Tuning an antibody against a HigA antidote protein

The target is a HigA family addiction module antidote protein from Actinomycetes: MSNSSTITEKWEPVHPGEVRMEDFIKGFQITQHKLAVDIGVPPRRINEIVHGKRAITADTALCLGRYFQMDPQFWLN

The starting antibody Fv has a heavy chain (HC) and a light chain (LC), each numbered sequentially: VH: QVQLVQSGAEVKKPGESLKISCKGSGYTFTDDYIGWVRQKPGKGLEWVGIITIGESSPRYSPSFQGLVTFSADKSSSTAYLQWSSLQASDTAIYYCARTSSSFFFLALDVWGQGTTVTVSS VL: QSVLTQPPSASGTPGQRVTISCSGGSSSIIQSKVNWYQQLPATAPKLLIYNSDKRPSGVSDRFSGSKSGTSASLAISGLQSVDEADYFCAAIDLNLLVLLFGGGTKLTVL

In silico complex, binder last:
């Protein structure tokens, strides 16, 4: 048998909670600033999450889950 | 008291244009979103889409993309739904509803009374 | 395309407890919370339940909601004639990022 080297070396997309959050912002046509205001967090936090400089914490996941009416786990990886 | 008041019933012919309105009061209109919901005679509720009022940024359900246009006039606290060319299949009641940005997104907590649009030849 | 399925009708007698189901068939809405709307005859819908199990201010505690997996339920205890209405569930389609409504359940109070 050949190991499927193409499968083990294939670049799989990574969809962390941060990418999901950005997808929701873009998909619903809202801004990072509007999201931050709506969920009561500093706009810098949203920006840092989108740019990969900050992970989504449990507290932020709870805020996002409440706001978007999602299971908070959706935002955690 | 938070309230959405919609414009009156419309009777139109196919191919005519139409713009209906939804005026909000009792809250900061530009802080929230306005969603539009269609209900054909004897049928259920259909999501048409949402507009972010402060950004004037519309997002349409795919089945309505290209068929309707949302807009808003912030100074008069009024959102609009319009068609450039009505079809008989557009006959329905159209509701506007507020989605509360300060509470729960896409929970439609305040509804207008609906605007009945009848399109017939 | 994603669908929220509700029974087309339900019935009960005054004082009974009635449940109305709402099921999603797609994993794309499995994590979405469910909202419920009541539509009395010839009126606009009214938000009844949000976040699957929360009641807005002014909604009777006779109404309760729950969700397990892709299935949600609205329960009405102590059924009254004024509860005769259409009931719609709603949830987000996570692929399209749009609101979906169930087909509605007509509740008759016998």

The structures described here are modeled, and every effect on binding is a prediction drawn from them, with nothing measured.

What does LC L97T do in CDR-L3? It is predicted to diminish binding. LC Leu97 rests against the target's Phe24, Gly27 and Phe28, and with threonine the complex cannot be modeled reliably. A shorter, more polar side chain probably covers these aromatic rings poorly. The starting design remains the template, the best design so far and the base for the next trial.

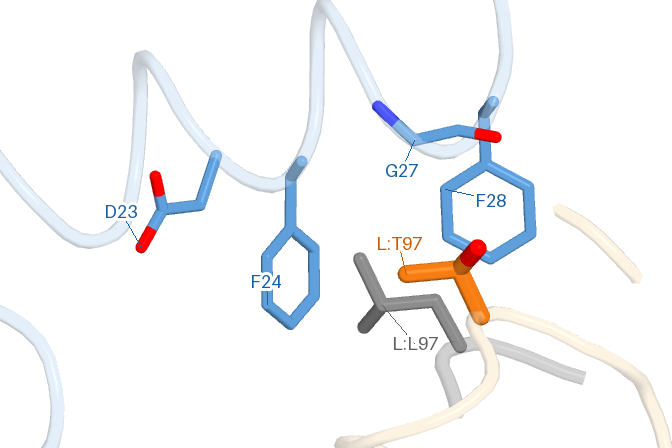
LC L97T beside target Phe24, Gly27 and Phe28, with the old side chain gray, the new one orange and the target blue. The close-ups each come from a single predicted structure, whose polar contacts are dashed; only those that persist from model to model count as bonds in the text.

How does LC N51Y fare in CDR-L2? Predicted binding is stronger, and the mutation enters the template. LC Asn51 offers only a backbone hydrogen bond to target Gln69. Tyrosine keeps that bond, lies against target Gly65, Arg66 and Gln69, and hydrogen bonds to the backbone of target Met70. The wider reach of the ring and its hydroxyl may contribute to the gain.

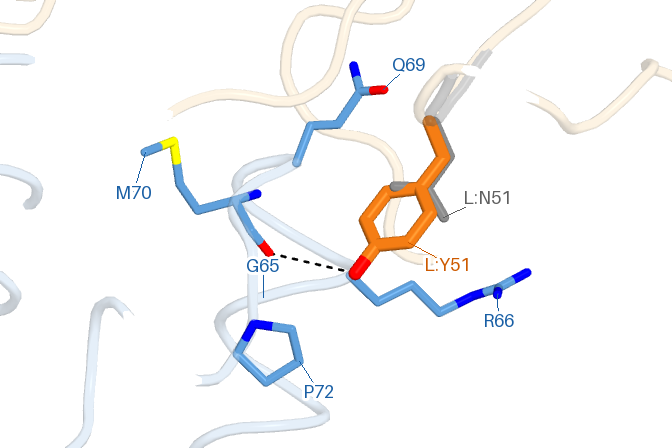
LC N51Y with target Gly65, Arg66, Gln69 and Met70.

What happens when HC F105Y adds a hydroxyl in CDR-H3? Predicted binding is far weaker. HC Phe105 nestles among the target's Phe28, Tyr67 and Phe68, while its backbone hydrogen bonds to target Tyr67 and Gln69. The tyrosine variant yields no dependable model of the complex. This aromatic cluster may lack both room and a bonding partner for the hydroxyl.

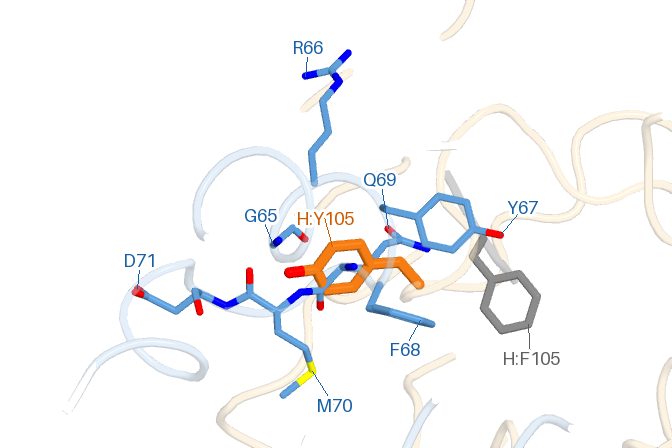
HC F105Y laid onto the template's pose, near target Tyr67, Phe68 and Gln69.

What about a positive charge in CDR-L3, with LC L97R? This mutation is predicted to diminish binding. Arginine forms a salt bridge with target Asp23 and bonds to its backbone, but of leucine's two aromatic partners it keeps Phe28 and loses Phe24. Elsewhere, HC Ser57, Phe105 and Leu106 lose contacts with target Gln29, Phe68 and Phe28, respectively. Together with the threonine result, this suggests that the position needs a nonpolar side chain.

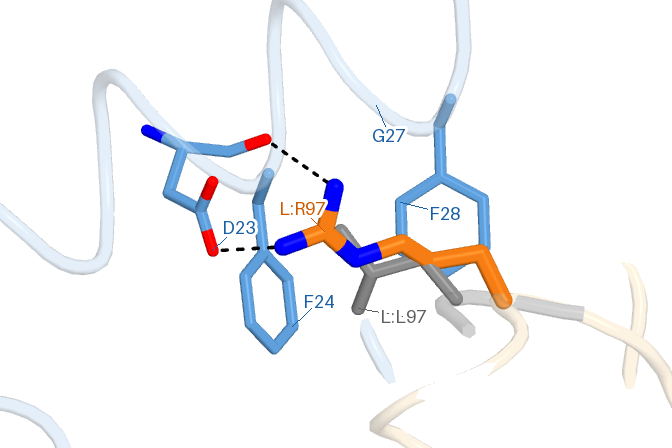
LC L97R with target Asp23, Phe24, Gly27 and Phe28.

What comes of pairing HC S102Q and HC F104I in CDR-H3? The pair is predicted to boost binding, and both join the template. HC Phe104 only grazes target Arg66 and Tyr67, whereas the smaller, branched isoleucine settles against target Arg66 and Gln69, perhaps along their carbon stems. Neither residue at HC 102 holds a lasting target contact. Better packing is a plausible explanation, but this trial cannot divide the credit.

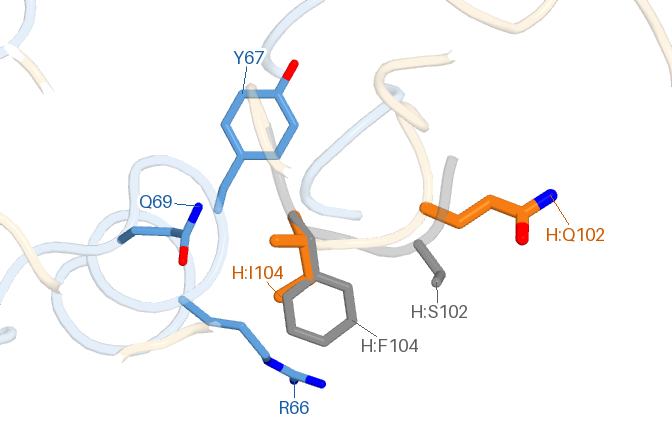
HC S102Q and F104I with target Arg66, Tyr67 and Gln69.

Does HC I53L in CDR-H2 make a difference? Predicted binding is essentially unchanged, so the template stays. Neither isomer engages the target consistently. A backbone hydrogen bond appears between LC Gln31 and target Asp71, without evident benefit.

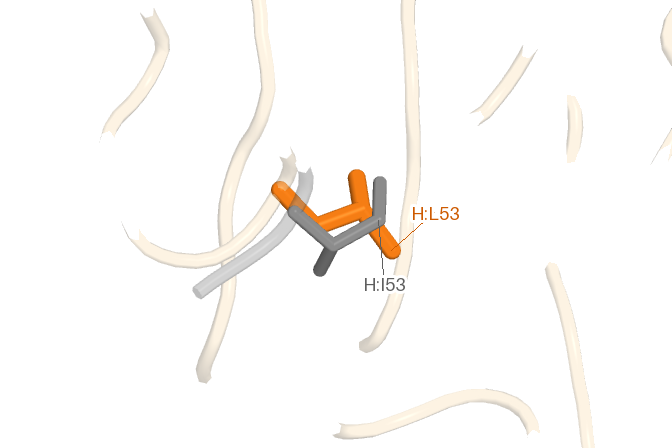
HC I53L, with no target residue close enough to draw.

How does CDR-H3 take HC S101T? Predicted binding holds level, and serine is retained. Neither small hydroxyl side chain makes a persistent target contact. The extra methyl group seems tolerated, although HC Pro58 loses a backbone hydrogen bond to target Gln29.

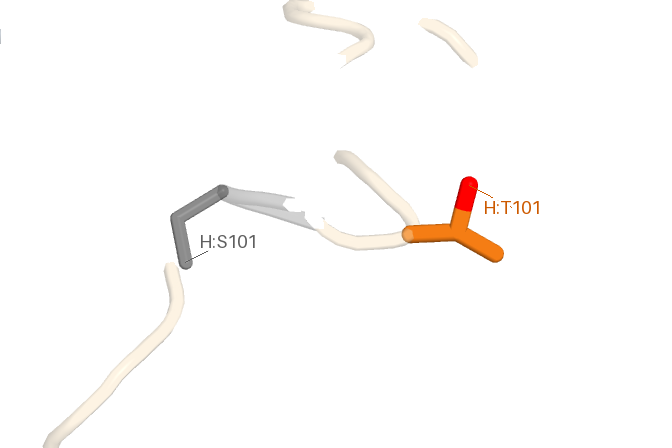
HC S101T, with the template laid onto the new pose and no target residue in range.

What follows from trimming a CDR-L3 side chain with LC I92A? It is predicted to diminish binding sharply. LC Ile92 leans on target Phe28, while alanine makes no lasting contact. Gains elsewhere, HC Arg59 against target Gly27 and the LC Gln31 bond to target Asp71, do not compensate. Hydrophobic bulk here probably helps cover the ring or support the neighboring loops.

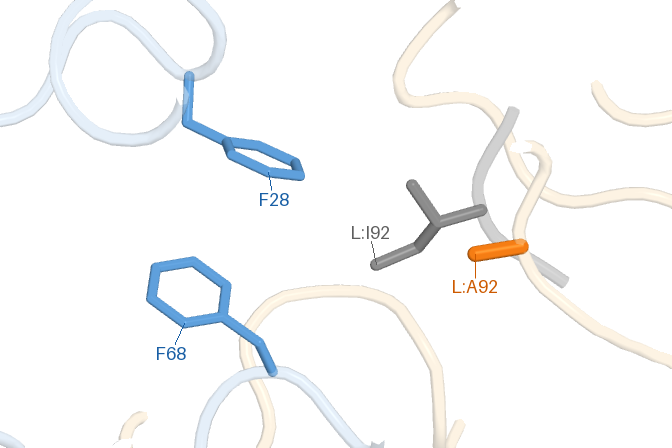
LC I92A with target Phe28 and Phe68.

What if LC Y51S replaces the CDR-L2 ring with a small side chain? Predicted binding is about the same, and the template keeps tyrosine. Serine preserves the backbone bond to target Gln69 but gives up packing on it, along with the bond to target Met70. LC Lys33 and Leu94 also slip away from target Met70 and Phe24, respectively. Tyrosine's extra contacts therefore look dispensable in this template, and they do not fully explain its earlier advantage over asparagine.

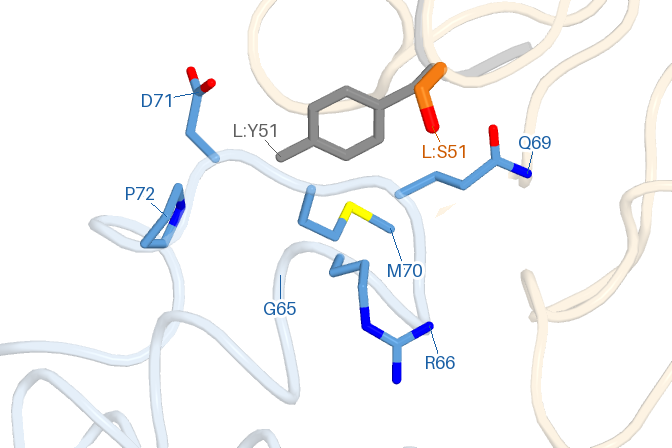
LC Y51S with target Gly65, Arg66, Gln69 and Met70.

And if LC Y51S comes together with HC I104Q? Predicted binding becomes much weaker. Glutamine at HC 104 only skims target Arg66, Tyr67 and Gln69, losing isoleucine's packing. LC Ser51 now lacks even its backbone bond to target Gln69, and HC Pro58 loses its bond to target Gln29. Since serine alone is tolerated, the likely cause is the polar glutamine, or the loosening of two neighbors of target Gln69 at once.

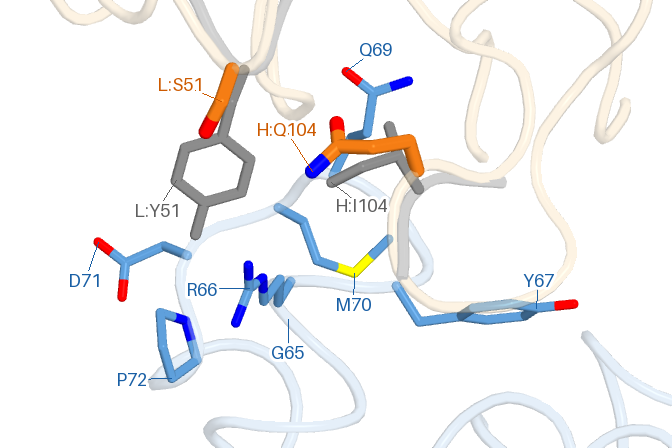
HC I104Q and LC Y51S with target Arg66, Tyr67, Gln69 and Met70.

What is the effect of HC L108F, further along CDR-H3? It is predicted to boost binding and is carried into the template. Neither leucine nor phenylalanine stays in contact with the target, so direct contacts do not explain the gain. The LC Gln31 backbone bond to target Asp71 appears, but it also does so in trials that bring no improvement. The larger ring might steady the loop from within the antibody.

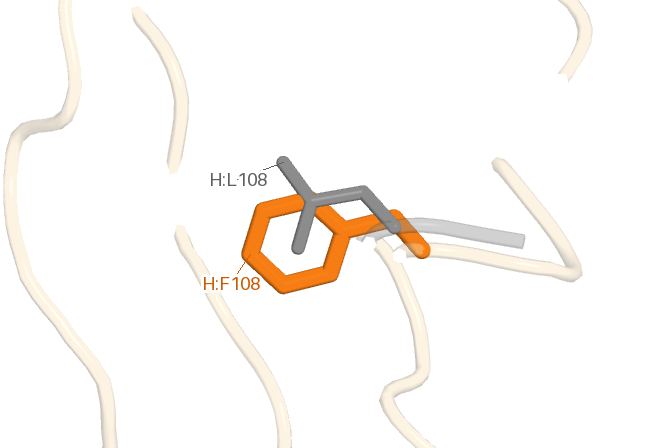
HC L108F, with no target residue near enough to show.

How do HC I104D and LC Y51W behave together? Predicted binding is far weaker. Aspartate trades isoleucine's packing for a salt bridge with target Arg66. Tryptophan still covers target Gly65, Arg66 and Gln69 but loses both of tyrosine's hydrogen bonds, and LC Gln31 lets go of target Asp71 and Phe74. Neither mutation is tested alone, though once again a new salt bridge fails to offset the accompanying losses.

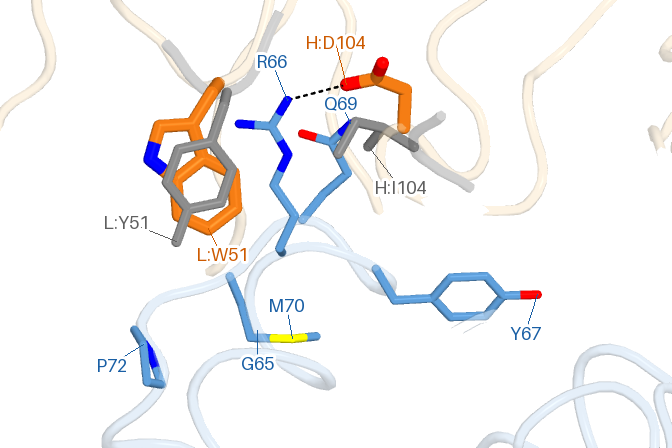
HC I104D and LC Y51W with target Gly65, Arg66, Gln69 and Met70.

What does added bulk from HC A107L do in CDR-H3? Predicted binding hardly moves, and alanine stays. Both residues merely brush target Gln69, so the larger side chain adds no firm packing. LC Tyr51 loses its backbone bond to that same glutamine at no apparent cost.

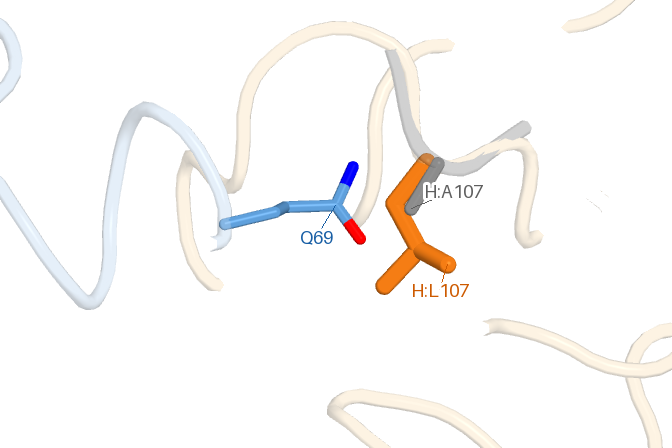
HC A107L beside target Gln69.

Where does LC Q31L in CDR-L1 lead? Predicted binding is comparable, and the template stands. LC Gln31 bonds backbone to backbone with target Asp71 and touches target Phe74, while leucine maintains neither contact. LC Ser32 gains contact with target Gln69, and LC Tyr51 parts from target Gly65. This edge of the interface appears able to rearrange cheaply.

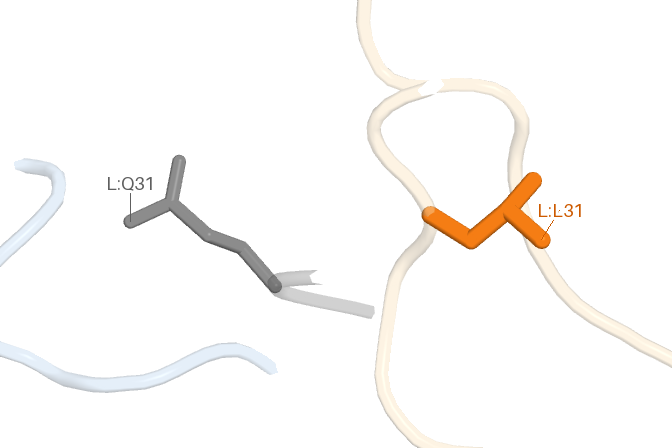
LC Q31L, with the template laid onto the new pose and no target residue close enough to draw.

Does removing a framework hydroxyl with LC Y50F matter? It leaves predicted binding much as it was and is not adopted. Either ring makes only glancing contact with target Gln69, which suggests that the hydroxyl contributes little.

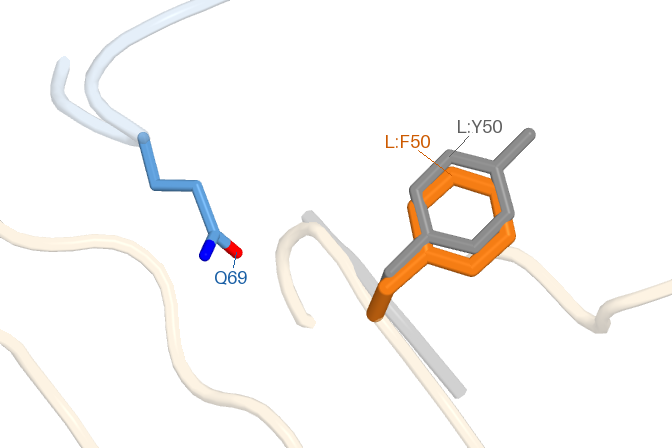
LC Y50F beside target Gln69.

What happens when HC E55D shortens an acidic side chain in CDR-H2? Predicted binding stays similar, so glutamate remains. HC Glu55 rests against target Thr31 and hydrogen bonds to it, whereas aspartate only just reaches target Thr31 and Lys34. The lost bond may be worth little because water can serve as a partner instead.

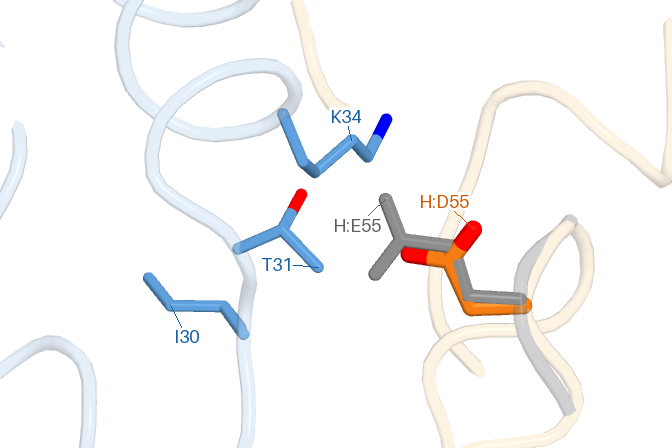
HC E55D with target Ile30, Thr31 and Lys34.

What about placing an acid in CDR-H3 with HC S101E? The mutation is predicted to diminish binding greatly. In this template HC Ser101 lies at the fringe of target Lys34, Asp38 and Tyr67, and with glutamate the antibody cannot be placed on the target with confidence. Since threonine is tolerated, the likely trouble is glutamate's length, or its charge near target Asp38.

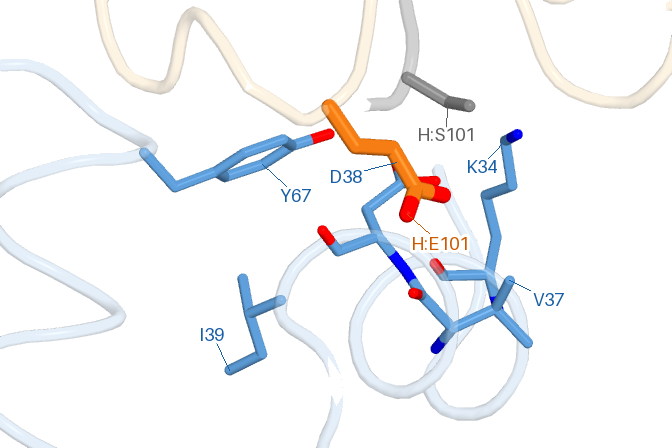
HC S101E laid onto the template's pose, near target Lys34, Asp38 and Tyr67.

The best design overall carries LC N51Y with HC S102Q, F104I and L108F. Its interface is modeled with confidence, and its predicted binding is far stronger than that of the starting antibody. Its sequence is: VH: QVQLVQSGAEVKKPGESLKISCKGSGYTFTDDYIGWVRQKPGKGLEWVGIITIGESSPRYSPSFQGLVTFSADKSSSTAYLQWSSLQASDTAIYYCARTSSQFIFLAFDVWGQGTTVTVSS VL: QSVLTQPPSASGTPGQRVTISCSGGSSSIIQSKVNWYQQLPATAPKLLIYYSDKRPSGVSDRFSGSKSGTSASLAISGLQSVDEADYFCAAIDLNLLVLLFGGGTKLTVL

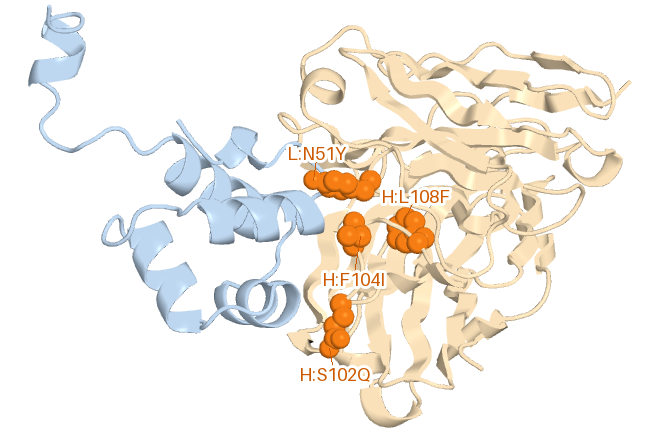
The final complex, with the target pale blue, the antibody pale orange and the mutated side chains as orange spheres.

For this target, the predictions favor nonpolar side chains against its aromatic residues Phe24, Phe28, Tyr67 and Phe68. That means phenylalanine at HC 105 and leucine at LC 97, flanked by HC Leu106 and LC Leu94. Isoleucine at LC 92 is also strongly preferred to alanine, although its contact with target Phe28 does not persist in the final model.

Around target Arg66 and Gln69, the favored combination is isoleucine at HC 104, introduced with HC Gln102, and tyrosine at LC 51, where serine does about as well. Phenylalanine is favored at HC 108 despite lacking a steady contact. HC Tyr33, HC Arg59 and LC Lys33 supply further packing and hydrogen bonds, but no trial tests their importance.

The predictions argue against a hydroxyl on the HC 105 ring, polar or charged residues at LC 97, and glutamate in place of a small side chain at HC 101. Polar replacements at HC 104 also look risky, though they are seen only alongside LC 51 mutations. Neither variant that exchanges hydrophobic packing for a salt bridge is favored.